Designing a small binder for peroxisomal trans-2-enoyl-CoA reductase

The target is peroxisomal trans-2-enoyl-CoA reductase, an enzyme of fatty acid chain elongation, and the sequence used may be one domain of it. The binder is a 64-residue miniprotein. Structures and outcomes alike are model-based predictions; none has been tested experimentally.

Target sequence: MLTNCSPASVADAVPDTLVAYMIARRANHLRVQASAISWGARGARVNSISPGIIVTPLAKHELDSEIGDIYRAMVEASPTKRMAPPEEIAVAASFLLGADAGFITGSDLLIDGGVIAAMRAGKLQTPG

Starting binder sequence: MKKRKYMIVFEFDGDDEEKEIPFEFEISDDELRRLLAGLLTLFSSLHSFFSFSVQVFDPPEDDD

This is the structural model for those sequences.
Amino acid sequence: MLTNCSPASVADAVPDTLVAYMIARRANHLRVQASAISWGARGARVNSISPGIIVTPLAKHELDSEIGDIYRAMVEASPTKRMAPPEEIAVAASFLLGADAGFITGSDLLIDGGVIAAMRAGKLQTPG
Amino acid sequence: MKKRKYMIVFEFDGDDEEKEIPFEFEISDDELRRLLAGLLTLFSSLHSFFSFSVQVFDPPEDDD
């Protein structure tokens, strides 16, 4: 078993990738809040979307690569047990841009099938 | 079909350097949805980054 501070293997690279993913998702929310104030002064709404793993033909090829183990672990930990097609993300973006979302600004919409929630609940472990 | 101005910014995780790719459009909402699906497909296929975010800017409809 690796020690807490042993950063010399592929297994160590996987935890860094997952941590970076979590940090980026948190940073998106803070950034969009600041943008909403600045753009709001100009009469615009600003929102962001933080997607999970998106299904493409090349993404299926990546599942057979070294990063594929990370993608599988994320999917398996998630309650939805799948990746999202691009159209599902685009539909959400269309709503945020539309008239029905007129009171929505400064928000980040996480569309990841529950992967972040699974990570926070301790259901996603680094390989190791 | 009503055309509105949009800005879509793709930001990629883990980069210190600004990798914002802004796209400004005056297109209908239906055209925007199809364009966004295409951009998501393209960027997801071209980048092995683990994650990314999309910022969508929608100025208000303040037609006279």
């Amino acid at each position: 078993m690796l020690t807490n501070c042993s950063p010399a293997s592929v297994a160590d690279a996987v935890p860094d990738t997952l941590v970076a993913y979590m940090i980026a998702r948190r940073a998106n929310h803070l950034r969009v809040q600041a943008s909403a104030i600045s753009w709001g002064a100009r009469g615009a709404r600003v929102n962001s979307i933080s997607p999970g793993i998106i299904v493409t033909p090349l993404a299926k090829h990546e599942l057979d690569s070294e990063i594929g183990d990370i993608y599988r672990a994320m999917v398996e930990a998630s309650p939805t047990k799948r990746m999202a097609p691009p159209e599902e993300i685009a539909v959400a973006a269309s709503f945020l841009l539309g008239a029905d979302a007129g009171f929505i600004t400064g928000s980040d919409l996480l569309i990841d099938g529950g992967v972040i929630a699974a990570m926070r609940a301790g259901k996603l472990q680094t390989p190791g | 079909m009503k055309k509105r101005k949009y800005m879509i910014v793709f930001e990629f995780d883990g980069d210190d350097e600004e990798k914002e790719i802004p796209f400004e459009f005056e297109i209908s909402d239906d055209e925007l949805r199809r364009l966004l699906a295409g951009l998501l497909t393209l960027f997801s296929s071209l980048h092995s980054f683990f994650s990314f975010s999309v910022q969508v800017f929608d100025p208000p409809e303040d037609d006279d």

The site on the target combines a nonpolar helical face (Ile89, Ala90, Ala93, Leu97), an exposed strand (Arg45 to Ile49), and a rim with Trp39, Tyr21, Tyr71, Glu62 and several arginines. In the starting design, binder helix 1 lays Leu32, Leu36 and Leu40 on the helical face. Binder strand 3 pairs with the target strand through the backbones of Val54 and Val56, while binder Glu11 forms a salt bridge with target Arg31. Each variant below is compared with the working design, the best found so far.

The first variant carries p.Asp13Ser, p.Leu32Asp, p.Leu40Met and p.Phe50Arg. In the starting design Leu32 rests against target Leu97 and Leu40 against Ile89, while Asp13 and Phe50 only graze Ala24 and Tyr21. The variant ranks lower, and the starting design is kept. The model settles on no trustworthy placement, so new contacts cannot be read; a charged Asp32 probably suits nonpolar Leu97 poorly.

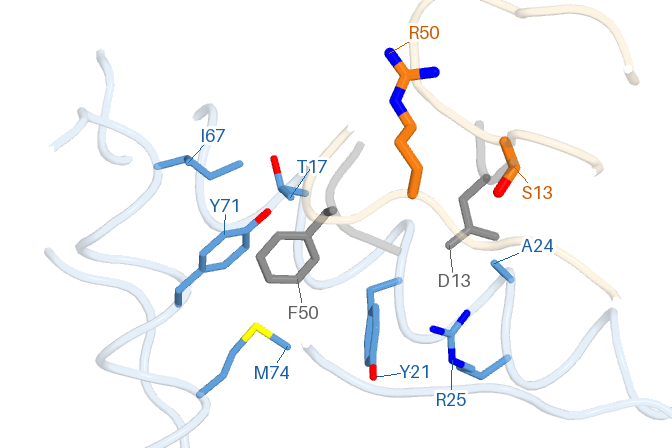
p.Phe50Arg and p.Asp13Ser laid onto the earlier design's pose, with old side chains gray, new ones orange and target residues, including Tyr21, Ala24 and Arg25, blue. These views use one predicted model apiece and draw its polar contacts as dashes; the text counts only contacts that most of the models share.

The next variant combines p.Leu40Asn with p.Phe50Tyr, again replacing the leucine on target Ile89 and the phenylalanine at the edge of Tyr21. The pair is predicted to be harmful, and the working design does not change. Placement is again uncertain; polar Asn40 is likely a weak substitute for leucine on a nonpolar surface.

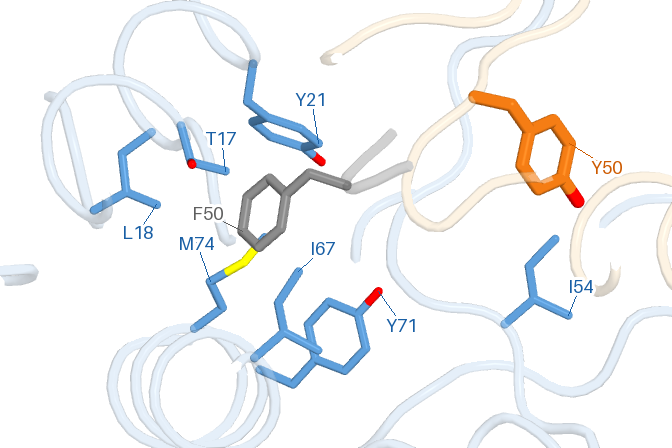
p.Phe50Tyr laid onto the earlier design's pose, near target Tyr21, Ile54 and Tyr71.

p.Ser45Asp and p.Phe52Met come together. Ser45 sits in a loop against target Leu58, and Phe52, in strand 3, lies on Pro51 and Ile54. This variant ranks higher and becomes the working design. Asp45 keeps Leu58 and adds a hydrogen bond to Thr56, while Met52 pairs by backbone with Ile49, the residue Val54 pairs with in the starting design. The added polar and backbone bonds may explain the gain, though the two mutations are not separated.

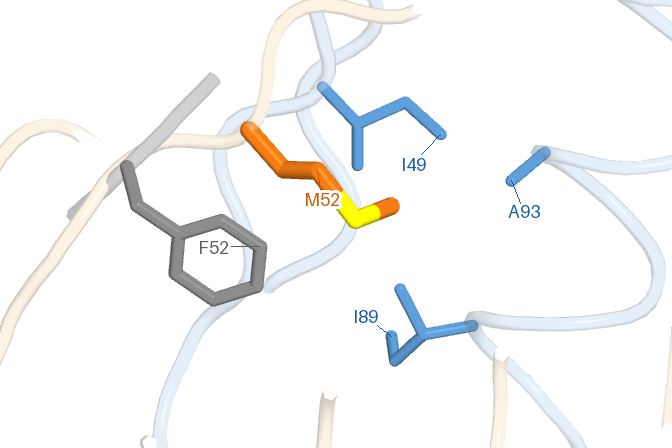
p.Phe52Met, with the old binder laid onto the new pose, near target Ile49, Ile89 and Ala93.

p.Arg4Met and p.Asp45Thr follow. The Arg4 side chain hydrogen-bonds the backbone of target Leu97, and Asp45 holds Thr56 and Leu58. Together they are predicted to be harmful, so neither is carried forward. Met4 finds no lasting partner, and Thr45 keeps Leu58 but not the bond to Thr56. Losing two polar contacts is a plausible cause.

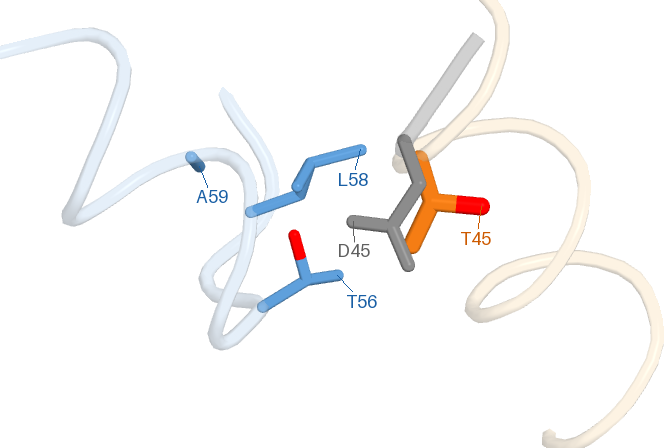
p.Asp45Thr beside target Thr56, Leu58 and Ala59.

In strand 3, p.Ser53His replaces a side chain that only brushes target Asn28, Val32, Asn47 and Ser48, and p.Gln55Met replaces one lying on Val46. The variant ranks higher, and both mutations are kept. His53 now rests on Ser48, and Met55 covers Trp39 as well as Val46. Nonpolar methionine probably suits that patch better than glutamine, although some contacts elsewhere are lost.

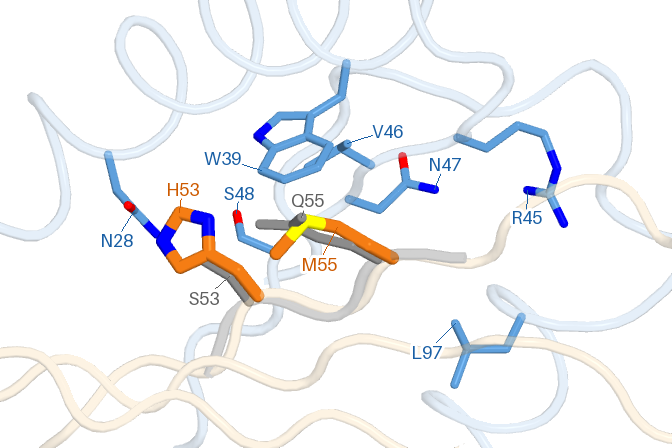
p.Gln55Met and p.Ser53His near target Trp39, Val46 and Ser48.

p.Leu40Phe is tried with p.Phe49Met. Leu40 covers target Ile89 and Ala90; Phe49, in a loop, touches Tyr21, Tyr71 and Met74. The variant ranks far lower and is dropped. Phe40 reaches Ala93 too, but Met49 keeps only Tyr71 and the whole binder shifts. The larger ring at position 40 may fit badly, since its added contact brings no predicted benefit.

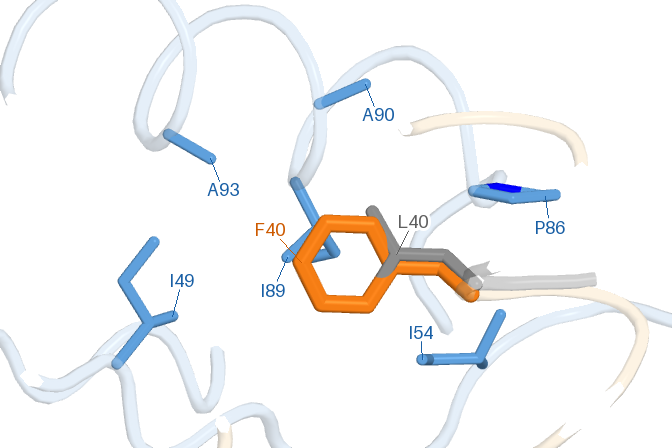
p.Leu40Phe near target Ile89, Ala90 and Ala93.

p.Asp29Gln changes a helix residue with no lasting contact, and p.Ser48Met a loop residue that hydrogen-bonds target Tyr71. Together they are predicted to be helpful and join the working design. Gln29 hydrogen-bonds Ser94, and Met48 lies on Ile67 and Tyr71. An uncharged polar side chain at 29 probably suits Ser94, but the share of each mutation is unknown. Binder Asp13 also gains a salt bridge with Arg25.

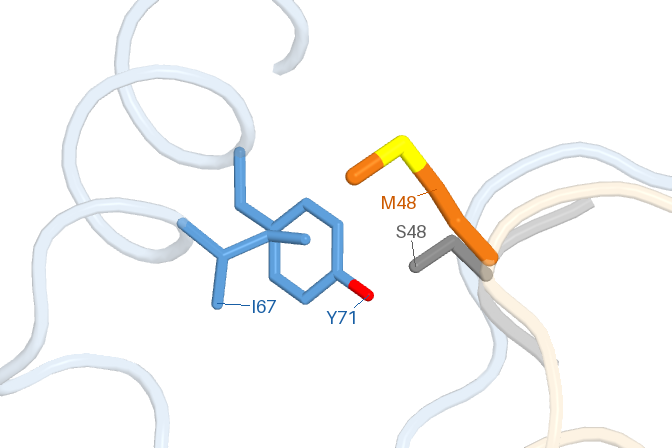
p.Ser48Met beside target Ile67 and Tyr71.

Four mutations arrive at once: p.Arg33Gln, p.Leu40Ala, p.Phe49Tyr and p.Phe57His. Arg33 lies along target Ala90, Val91 and Ser94; Leu40 on Ile54, Ile89 and Ala90; Phe49 on Tyr21 and Met74; Phe57 on Trp39 and Ala44. The variant ranks far lower, leaving the working design as it was. Gln33 adds a bond to Ser94 and Tyr49 keeps Tyr21, but Ala40 hardly reaches the target, and His57 gives up Trp39 for a bond to the backbone of Arg42. Lost nonpolar cover is the likeliest reason.

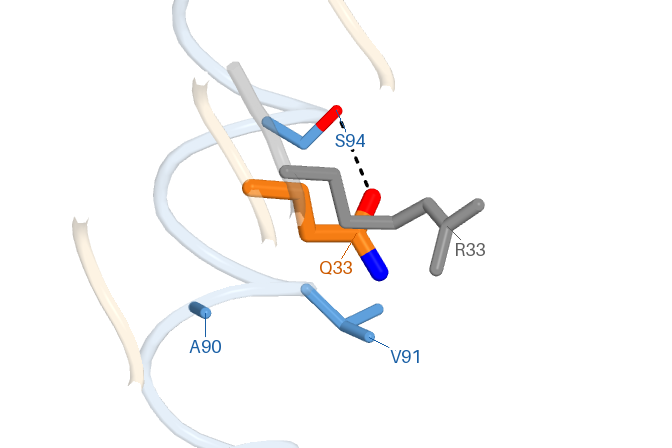
p.Arg33Gln near target Ala90, Val91 and Ser94.

p.Phe50Leu and p.Val54Ile both fall in strand 3. The backbone of Phe50 hydrogen-bonds target Arg25 and its ring lies on Pro51; Val54 pairs by backbone with Asn47 and covers Leu96 and Leu97. Predicted to be harmful, the pair is set aside. Ile54 keeps its pairing and adds Ile49 and Ala93, whereas Leu50 merely grazes Pro51. The smaller, non-aromatic side chain at 50 may cost more than isoleucine gains.

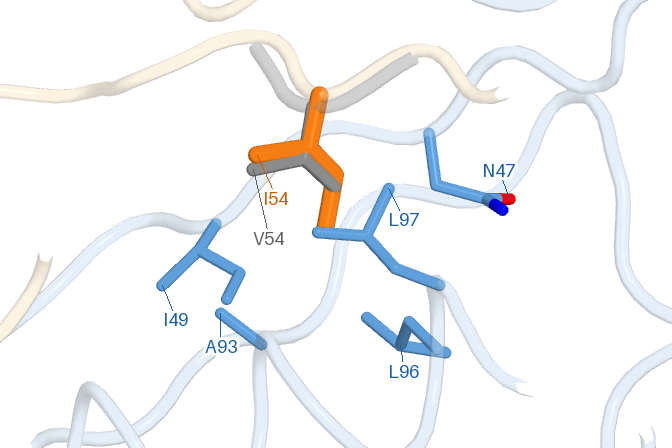
p.Val54Ile near target Asn47, Ile49, Ala93 and Leu97.

p.Ser44Ala and p.Asp45Gly alter neighboring loop residues: Ser44 lies on target Ile54, and Asp45 bonds Thr56 and covers Leu58. This variant ranks far lower and is not kept. Ala44 holds Ile54 and gains a backbone bond to Thr56, but Gly45 makes only fleeting contacts. Having no side chain, glycine cannot replace what aspartate does there, which probably contributes.

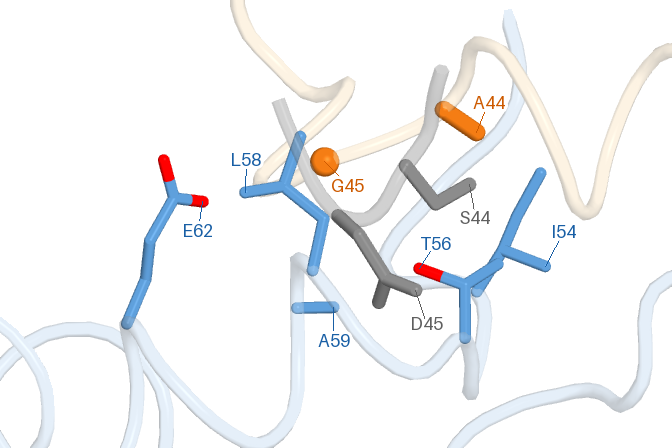
p.Asp45Gly and p.Ser44Ala near target Ile54, Thr56 and Leu58.

p.Ile8Met and p.Leu40Tyr come next. Ile8 only skims target Leu97, and Leu40 again covers Ile54, Ile89 and Ala90. The outcome is predicted to be strongly harmful, and the working design stands. Tyr40 touches the same residues as leucine did, while Met8 touches nothing lasting. The contacts at these positions do not explain so large a drop; a bulkier side chain at 40 may simply fit less well.

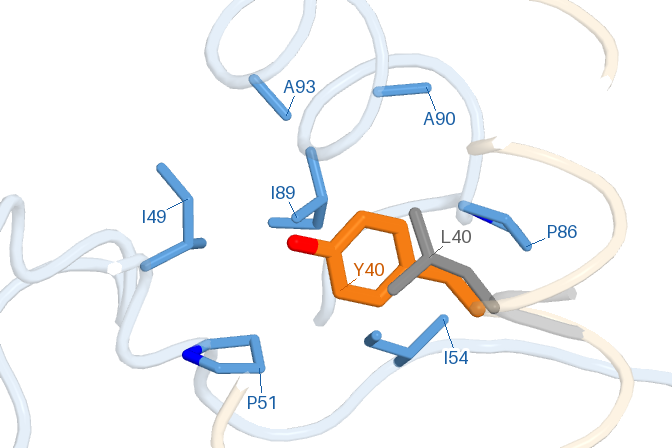
p.Leu40Tyr near target Ile54, Ile89 and Ala90.

p.Ile8Leu is paired with p.Glu11Trp, which replaces the strand 1 partner of target Arg31. The variant ranks lower and is discarded. Leu8 skims Leu97 much as isoleucine did, and Trp11 lies on Arg31 without a salt bridge. Losing the opposite charge beside arginine is the probable cost.

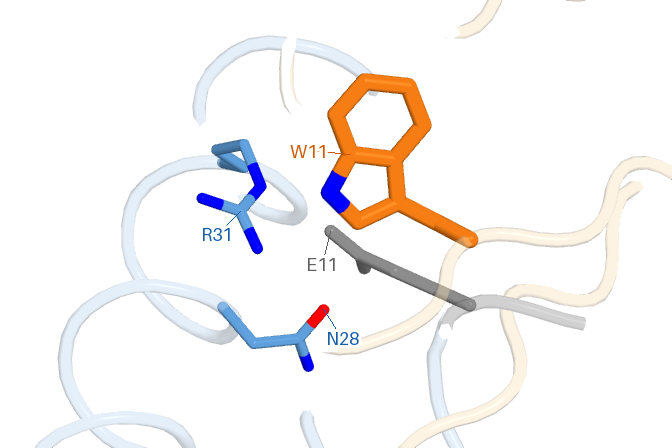
p.Glu11Trp beside target Asn28 and Arg31.

p.Ala37Leu enlarges a helix residue grazing target Pro86, Glu87 and Ala90, while p.Met52Leu changes the residue paired with Ile49. The result is level with the working design, so the pair looks harmless but is not adopted. Leu37 rests more firmly on Pro86 and Glu87, and Leu52 keeps the pairing and cover of Ile49. Leucine and methionine are both nonpolar and similar in size, which fits the lack of change.

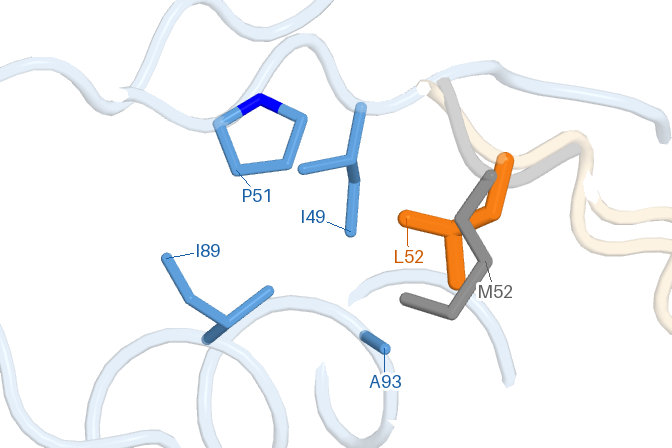
p.Met52Leu near target Ile49, Pro51, Ile89 and Ala93.

Four loop mutations follow: p.Asp15Glu, p.His47Tyr, p.Phe49Pro and p.Asp58Ala. Asp15 and His47 have no lasting contact, Phe49 touches target Tyr21 and Met74, and Asp58 meets Gly43 through its backbone and side chain. The variant ranks higher, and all four are carried forward. Tyr47 covers Glu62 and Ile67 and bonds Ser65; Pro49 keeps Tyr21, Ala58 keeps the backbone bond, and Glu15 still touches nothing. Tyrosine's ring and hydroxyl offer a plausible reason, but no variant isolates them.

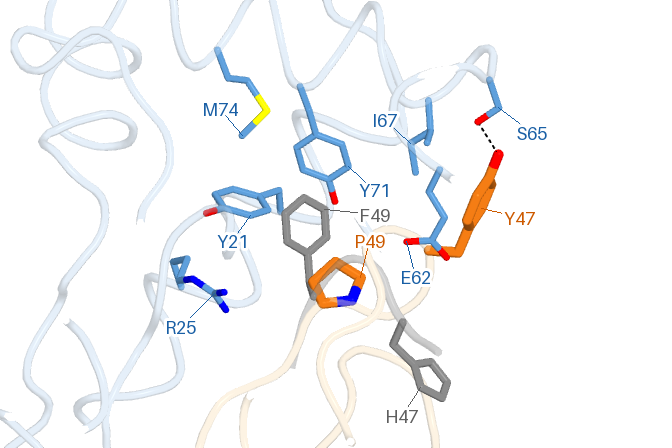
p.Phe49Pro and p.His47Tyr near target Tyr21, Glu62, Ser65 and Ile67.

At the end of strand 3, p.Val56Leu replaces a residue paired by backbone with target Arg45 and resting on Leu97, and p.Phe57Ile one lying on Trp39 and Ala44. The two are predicted to be harmful and go no further. Leu56 loses the pairing, and Ile57 makes no lasting contact. The missing aromatic ring opposite Trp39 probably matters.

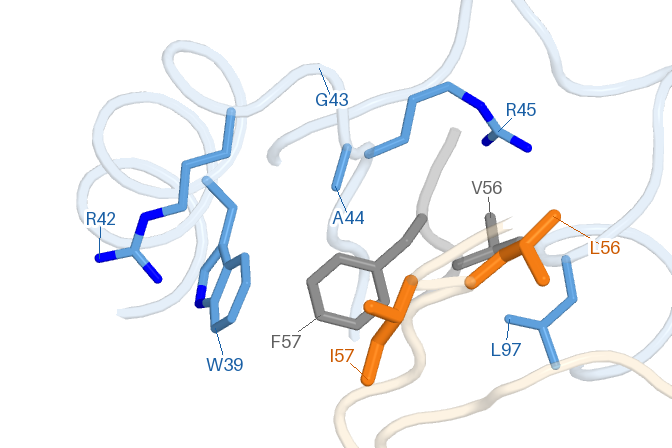
p.Val56Leu and p.Phe57Ile near target Trp39, Ala44, Arg45 and Leu97.

The last variant holds p.Ser44Asp, p.Asp45Ala, p.Val56Leu and p.Ala58Phe. Ser44 grazes target Thr56, Asp45 covers Leu58 close to Glu62, Val56 pairs with Arg45, and Ala58 pairs with Gly43. It ranks far lower and is rejected. The binder shifts: Leu56 now pairs with Asn47 and Phe58 with Arg45, as positions 56 and 58 do in the starting design. Asp44 bonds Thr56 but sits near Glu62, where two negative charges probably repel.

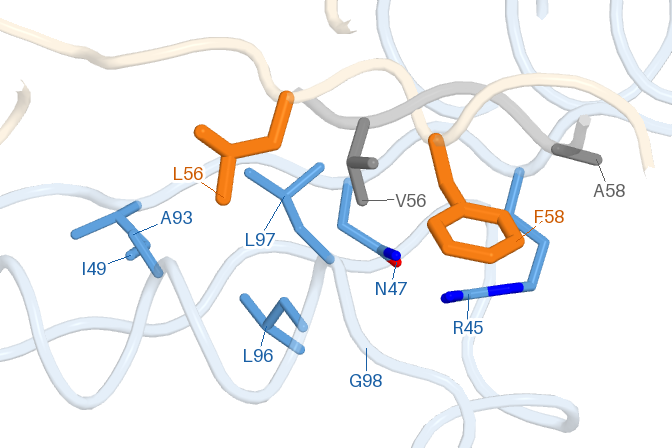
p.Val56Leu and p.Ala58Phe, with the old binder laid onto the new pose, near target Arg45, Asn47 and Leu97.

The best design is therefore the one completed by p.Asp15Glu, p.His47Tyr, p.Phe49Pro and p.Asp58Ala, on top of the six mutations kept earlier. It ranks far above the starting design, and its interface is modelled with confidence.

Final binder sequence: MKKRKYMIVFEFDGEDEEKEIPFEFEISQDELRRLLAGLLTLFSDLYMPFSMHVMVFAPPEDDD

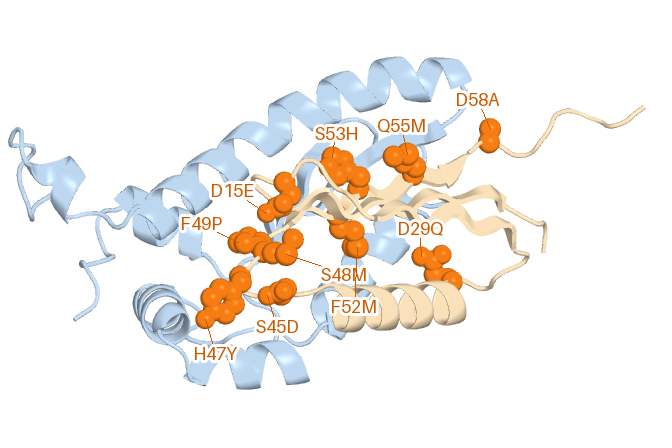
The whole final complex, with the target pale blue, the binder pale orange and the side chains that differ from the start shown as orange spheres.

For this target, the predictions favor a nonpolar binder helix over Ile89, Ala90, Ala93 and Leu97, carried by Leu32, Leu36 and Leu40. Position 40 seems to want leucine itself: Met, Asn, Phe, Ala and Tyr all appear in lower-ranked variants, though never alone. Gln29 adds a polar contact to Ser94 at the helix edge.

Strand 3 should keep its backbone pairing, with Met52, Val54, Val56 and Ala58 opposite target Ile49, Asn47, Arg45 and Gly43. Leucine at 52 looks tolerable, but leucine at 56 appears only in losing combinations. Met55 and Phe57 cover Trp39, so nonpolar side chains suit 55 and an aromatic one suits 57; His and Ile at 57 both rank lower in company. Phe50 is likewise best left alone on present evidence.

Acidic side chains fit the arginines: Glu11 meets Arg31 and Asp13 meets Arg25. Near Glu62 the picture is subtler. Asp45 outranks combinations containing Thr, Gly or Ala there, yet in the final model it lies close to that like charge and no longer bonds Thr56. Tyr47, with a ring for Ile67 and a hydroxyl for Ser65, looks a good choice beside it. What to avoid, with the caution due to mutations tested together, is charge on the nonpolar helical face, a resized Leu40, and changes that disturb the strand pairing.